Scientist: The target is a DUF943 family protein from Enterobacteriaceae: MEGEKLRFKKILWLVLSLTIVFFGYVKYRDLQPVKIVAVHPDGPYTDILVKNFPLTDKGRINWWLKNKDILKAKYKLPAPTKDDGFYFIKIWDFGRGYVEDDGYDRLCFDDIKEKNHCIDKAPYLTIRKGKETGLTFFTDQKRYQVDSNGNYKEF

The starting binder is: QAERIRLIRERSDPLQKILVNGDSRKDGGSAYGISRPMADAMQKELEELAKIRRELEEALAAAQ

Where do they meet?

Colleague: The binder's two helices and short strand cover target strands bearing Y45, F88, R128 and F138, plus nearby loops. All structures and outcomes here are computed predictions, not measurements. Substitutions are always in the binder, and residues numbered above 64 are the target's.

Scientist: Take Q to D at position 16, N to R at 21, S to G at 24 and L to I at 46. Q16 touches F138 and R143, N21 is free, S24 grazes target Y45, and L46 meets R128. Does this mutant or the starting design bind more tightly?

Colleague: Neither; they are predicted to be equivalent. D16 forms salt bridges with R128 and R143, but binder E47 loses its own to R128, so the changes may cancel.

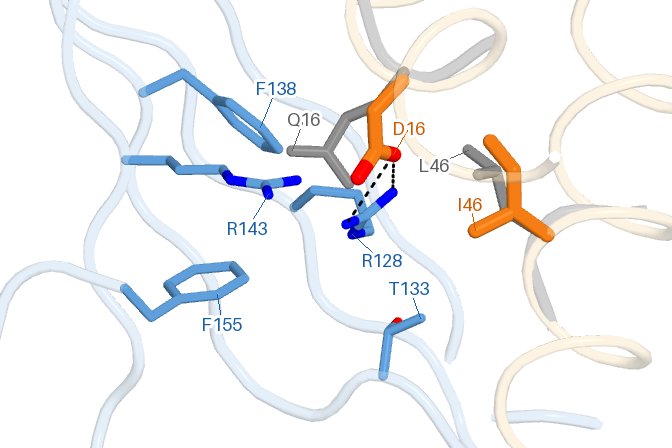
Q to D at 16 and L to I at 46 near R128 and R143, with old side chains gray, new ones orange and target residues blue. Each close-up shows one of several predicted models, with close polar atoms joined by dashes; the description keeps to bonds found in a majority of the models.

Scientist: Is R to L at position 54 deleterious? R54, in the second helix, pairs with target E132.

Colleague: No, it is predicted to be neutral. Leucine hardly reaches E132, suggesting that salt bridge is dispensable.

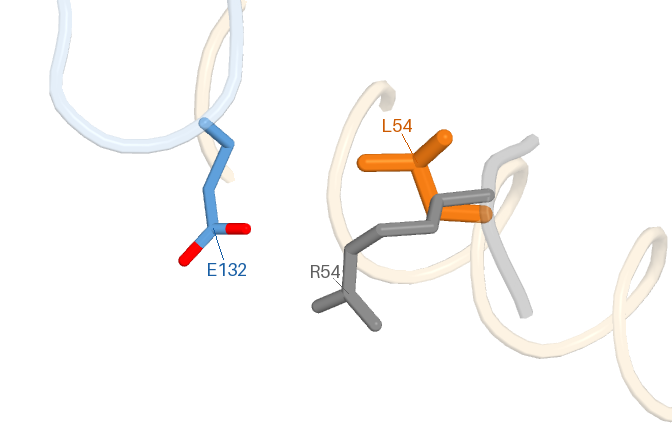
R to L at 54, beside target E132.

Scientist: Consider D to E at position 13, L to E at 19, D to Q at 23 and Y to N at 32. The originals contact R143, F88, L107 plus K121, and D105, respectively. Is the target held more firmly?

Colleague: No, far less firmly in the prediction, which finds no reliable placement. Putting charge against F88 or losing the K121 salt bridge could contribute.

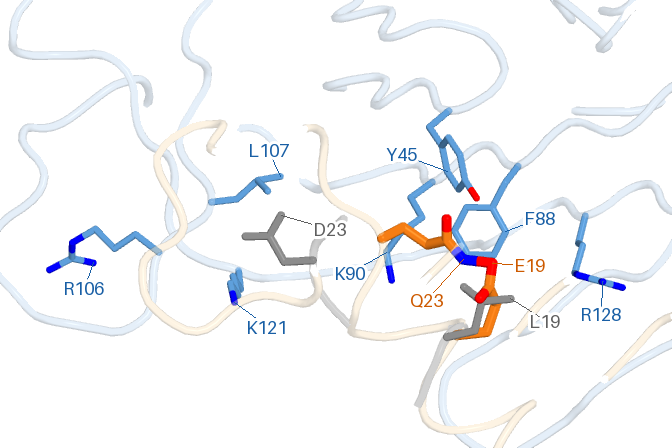
D to Q at 23 and L to E at 19, overlaid on the earlier pose near F88 and K121.

Scientist: How does V to Y at position 20 with K to H at 51 compare with the start? V20 rests on T126 and F138, its backbone bonding to K90; K51 touches E132.

Colleague: The start is predicted to bind more tightly. H51 keeps E132, but Y20 loses T126 and binder L19 leaves F88. The ring may be too bulky here.

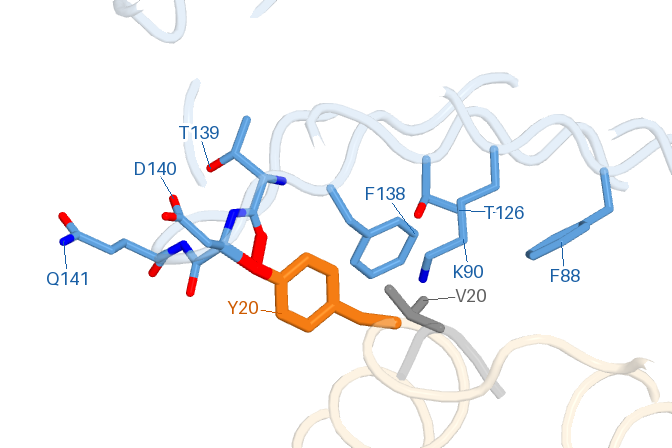
V to Y at 20, near target T126 and F138.

Scientist: Is Q to N at position 43 deleterious? This second-helix glutamine lies against F86.

Colleague: No, it is predicted to be advantageous, and becomes the best design so far. N43 keeps F86 and adds hydrogen bonds to target Y45 and R128. The shorter side chain probably positions its amide better.

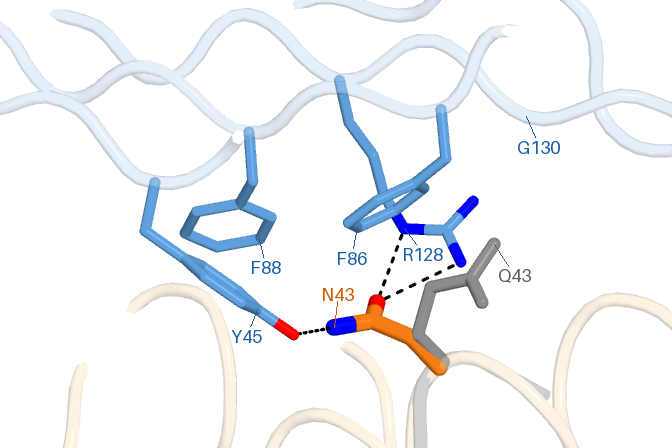
Q to N at 43, among target Y45, F86 and R128.

Scientist: Take V to I at position 20, S to E at 24, Y to K at 32 and L to S at 46. V20 meets K90, T126 and F138, S24 nothing steadily, Y32 meets D105, and L46 meets R128. Is binding firmer?

Colleague: No, it is predicted to be far weaker. I20 reaches F88 while binder L19 loses it, E24 stays free, and K32 and S46 only graze their partners. Lost packing may be responsible.

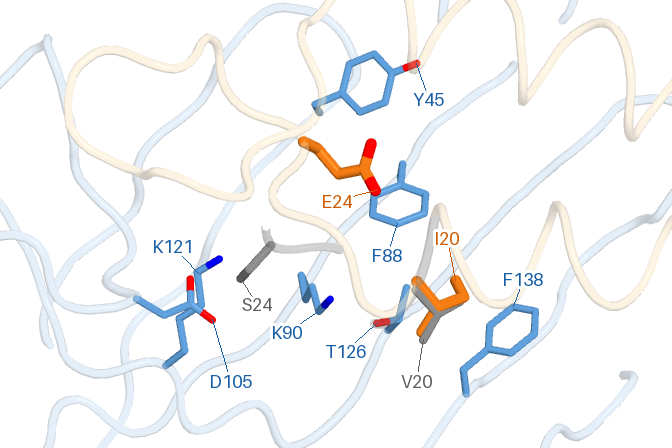
V to I at 20 and S to E at 24, near target Y45 and F88.

Scientist: Compare D to S at position 13, A to L at 31, E to D at 47 and K to N at 51. D13 pairs with R143, A31 is free, E47 grips R128 and the G130–T133 loop, and K51 touches E132. Which design binds more tightly?

Colleague: The best design so far, by a large predicted margin. S13 loses its salt bridge, L31 brushes D105, and N51 keeps E132. D47 retains R128 but loses hydrogen bonds to E132 and T133, probably for lack of reach.

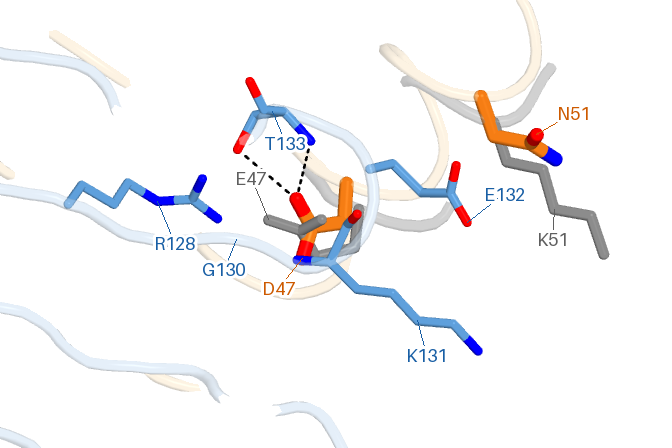
E to D at 47 and K to N at 51, beside target G130–T133.

Scientist: Is L to K at position 46 with R to Y at 54 deleterious? The originals contact R128 and E132.

Colleague: Yes, severely, according to the prediction, and no dependable pose emerges. Lysine might repel R128, though the tyrosine could also contribute.

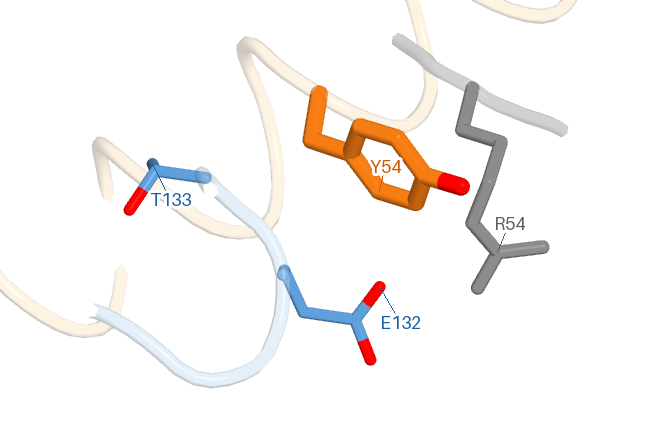
R to Y at 54, overlaid on the earlier pose near E132 and T133.

Scientist: I'm curious whether A to Y at position 39 holds the target more firmly. A39 sits against target Y45.

Colleague: No, about as firmly, as modelled. Y39 adds F88, but binder V20 loses T126 and binder D40 loses a backbone hydrogen bond to target Y45, perhaps offsetting the gain.

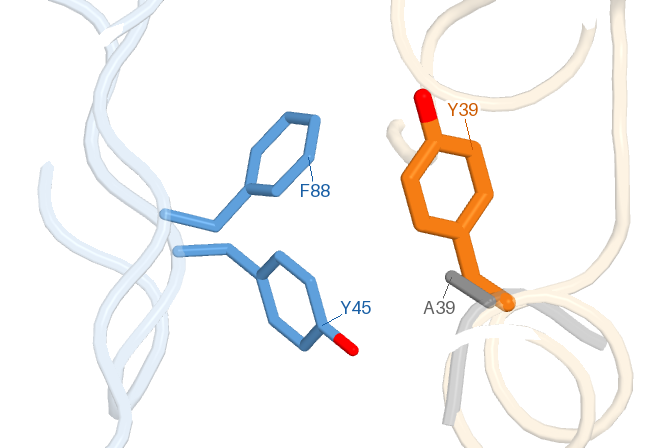
A to Y at 39, near target Y45 and F88.

Scientist: Compare V to L at position 20 plus K to R at 51. V20 contacts K90, T126 and F138, and K51 contacts E132. Which design binds more tightly?

Colleague: The prediction favors the best design so far. Both replacements keep the same partners, so the contacts don't explain the decline.

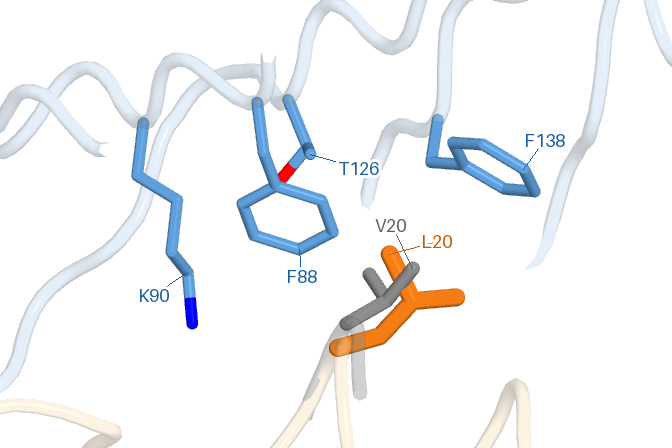
V to L at 20, near target T126 and F138.

Scientist: Take L to Y at position 19, A to Y at 31, N to Q at 43 and E to H at 47. L19 touches F88, A31 nothing, N43 target Y45, F86 and R128, and E47 both R128 and the adjoining loop. Is that deleterious?

Colleague: Yes, the predicted loss is large. The binder shifts: Y19 meets R128 and F138, Q43 meets T133 and T136, and H47 meets Q145 and F155, while Y31 stays free. Losing glutamate's anchoring bonds may allow the slide.

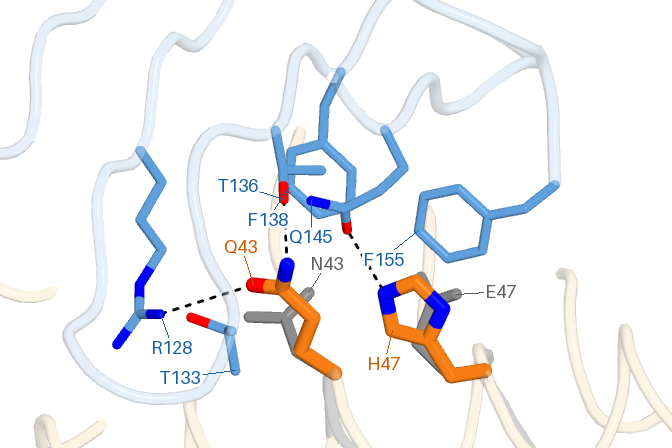
E to H at 47 and N to Q at 43 near T136 and Q145, with the old binder overlaid on the new pose.

Scientist: Does R to K at position 54, the partner of E132, make binding firmer?

Colleague: No, predicted binding is about as firm. Lysine preserves the salt bridge and bonds to the E132 backbone, again suggesting this pairing matters little.

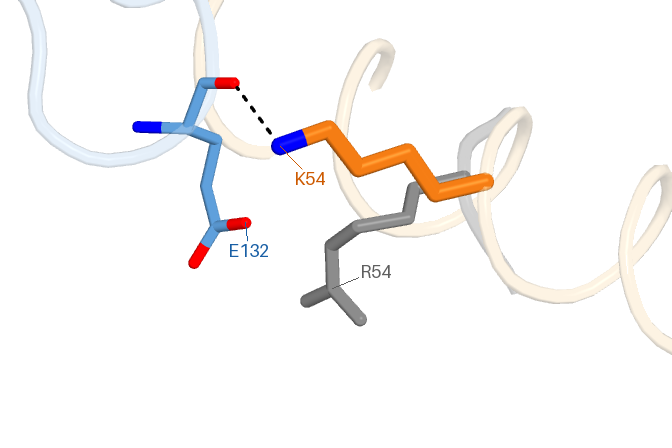
R to K at 54, beside target E132.

Scientist: Compare Q to Y at position 16 plus S to I at 24. Q16 touches F138 and hydrogen-bonds to R143; S24 has no steady partner. Which design binds more tightly?

Colleague: The mutant is predicted to, and both substitutions carry forward. Y16 keeps F138 without the R143 bond, while I24, on the strand, nestles against target Y45 and F88. Covering these aromatic rings probably helps, though neither substitution is tested alone.

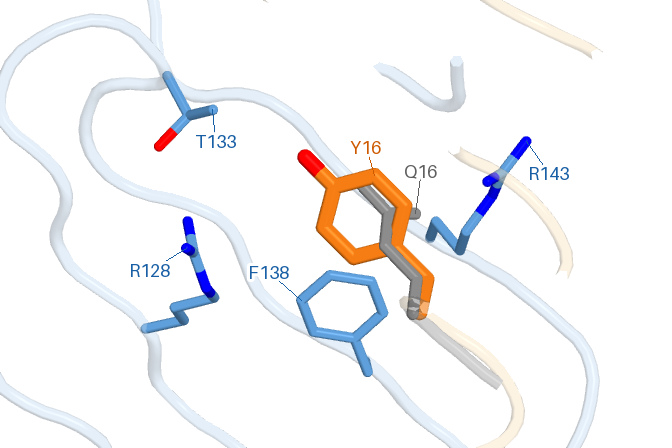
Q to Y at 16, near target F138 and R143.

Scientist: Is L to V at position 46 with R to L at 54 deleterious? The originals meet R128 and E132.

Colleague: No, the computed effect is neutral. V46 still rests on R128, apparently well enough, while L54 only skims E132.

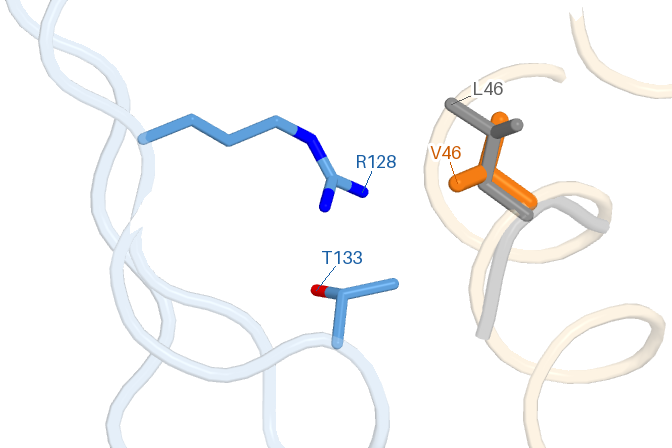
L to V at 46, near target R128 and T133.

Scientist: Consider Y to A at position 16, R to I at 25, A to L at 39 and K to N at 51. The originals touch target F138, R106–C108, Y45 and E132, respectively. Is the hold firmer?

Colleague: No, it is predicted to be much weaker. The binder sits differently, and none of the four makes steady contact. Removing the ring and arginine's hydrogen bonds to the target backbone may unseat it.

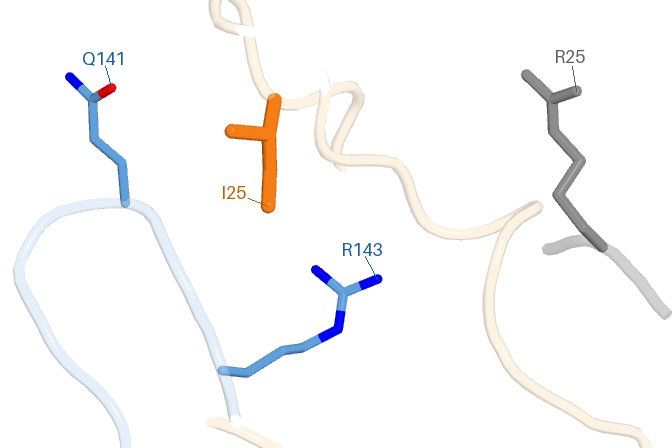
R to I at 25 near Q141 and R143, with the old binder overlaid on the new pose.

Scientist: How does L to V at position 46 alone, against R128, compare with the best design so far?

Colleague: Their predicted binding is equivalent. Valine keeps that contact, so a smaller nonpolar group seems sufficient.

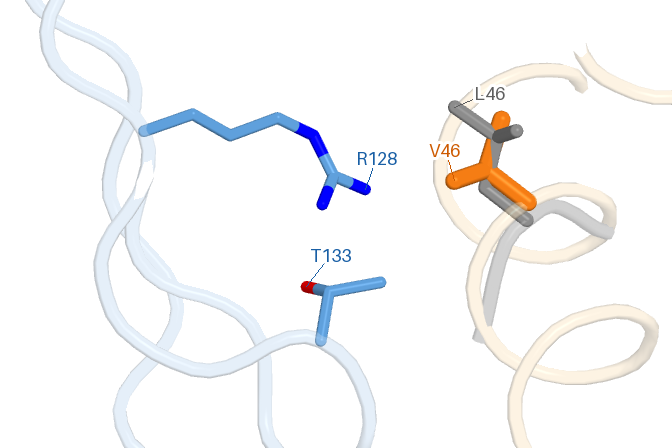
L to V at 46, beside target R128 and T133.

Scientist: Take D to E at position 13, I to L at 24, D to E at 40 and E to R at 47. D13 pairs with R143, I24 touches target Y45 and F88, D40 bonds to that same tyrosine, and E47 holds R128 and the loop. Is that deleterious?

Colleague: Yes, strongly so in the prediction. E13 and L24 keep their partners, but E40 loses its hydrogen bonds. R47 pairs with D84, gives up the loop hydrogen bonds and approaches positively charged K131, probably a poor exchange.

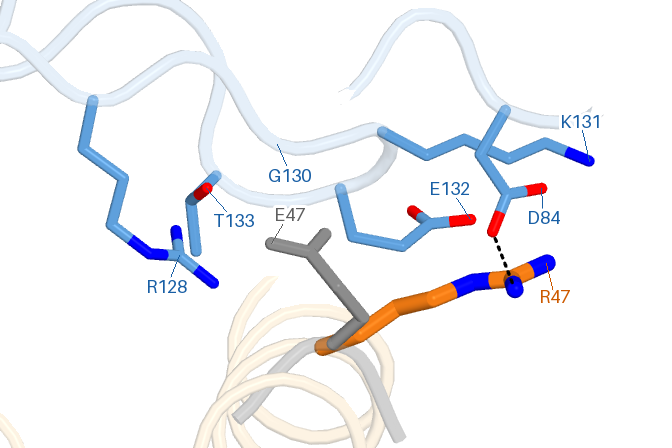
E to R at 47, near target D84, R128 and K131.

Scientist: What about S to E at position 12, K to S at 17, G to K at 22 and R to L at 54? S12 and K17 lack steady partners, G22 has a backbone bond with K90, and R54 pairs with E132. Is the target held more firmly?

Colleague: Yes, more firmly, as modelled, and all four are kept. E12 and S17 remain free, K22 keeps the backbone bond, and L54 grazes E132. The contacts offer no clear explanation.

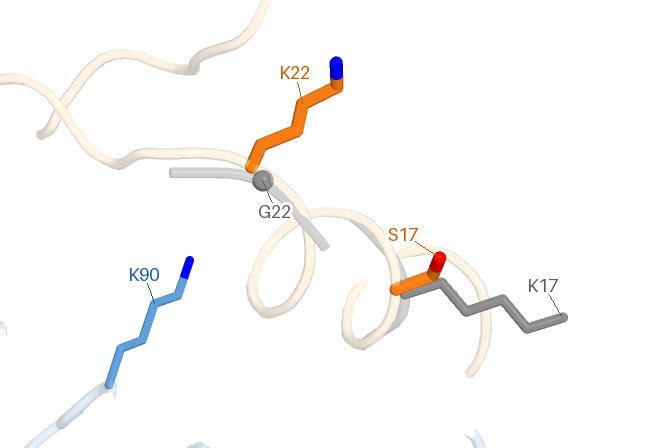
G to K at 22 and K to S at 17, with target K90.

Scientist: Compare A to E at position 2, where alanine has no steady contact. Which design binds more tightly?

Colleague: Neither, in the prediction, so alanine stays. Binder K26 gains a salt bridge with target D42, but E2 is probably too remote to matter.

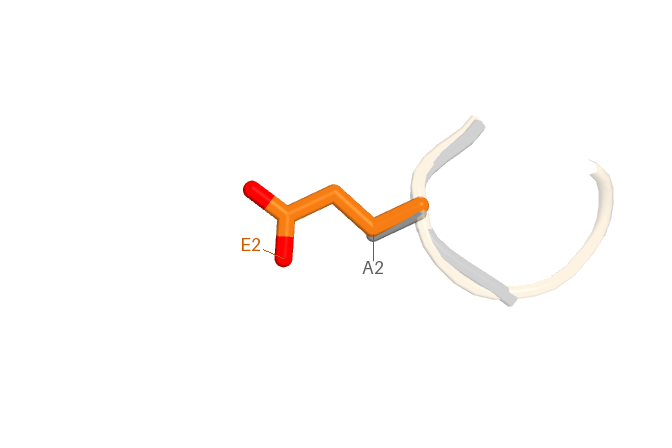
A to E at 2, with no target residue nearby.

Scientist: Which design is best overall?

Colleague: The one carrying E12, Y16, S17, K22, I24, N43 and L54, with a confidently modelled interface and far better predicted binding than the start: QAERIRLIREREDPLYSILVNKDIRKDGGSAYGISRPMADAMNKELEELAKIRLELEEALAAAQ

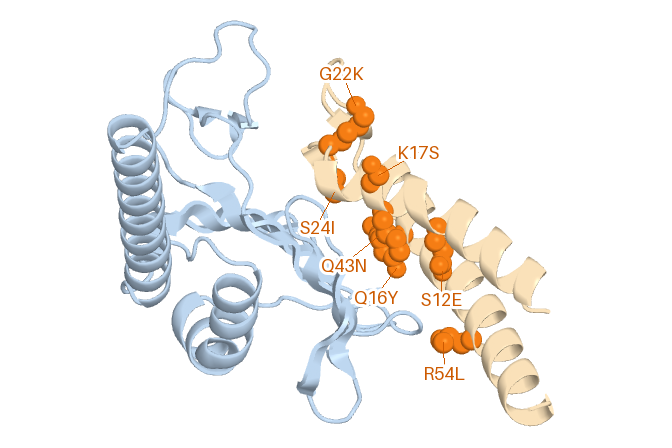
The final complex, target pale blue and binder pale orange, with substituted side chains as orange spheres.

Scientist: What does this target want from a binder?

Colleague: The predictions favor closely fitted polar groups on the binder's second helix: asparagine at 43 for target Y45 and R128, and glutamate at 47 for R128 and the G130–T133 loop. They also favor hydrophobic cover from binder Y16, L19, V20 and I24 over target Y45, F88 and F138. Binder D13 and D23 supply salt bridges, and R25 and D40 hydrogen bonds. Of these preferences, only N43 rests on a single substitution.

Position 46 accepts leucine or valine, and 54 needs no charge. Mutants that enlarge V20, replace E47 or K51, or put polar side chains at 19 or 46 all fare worse in the predictions, so those changes look best avoided, although each comes with other substitutions.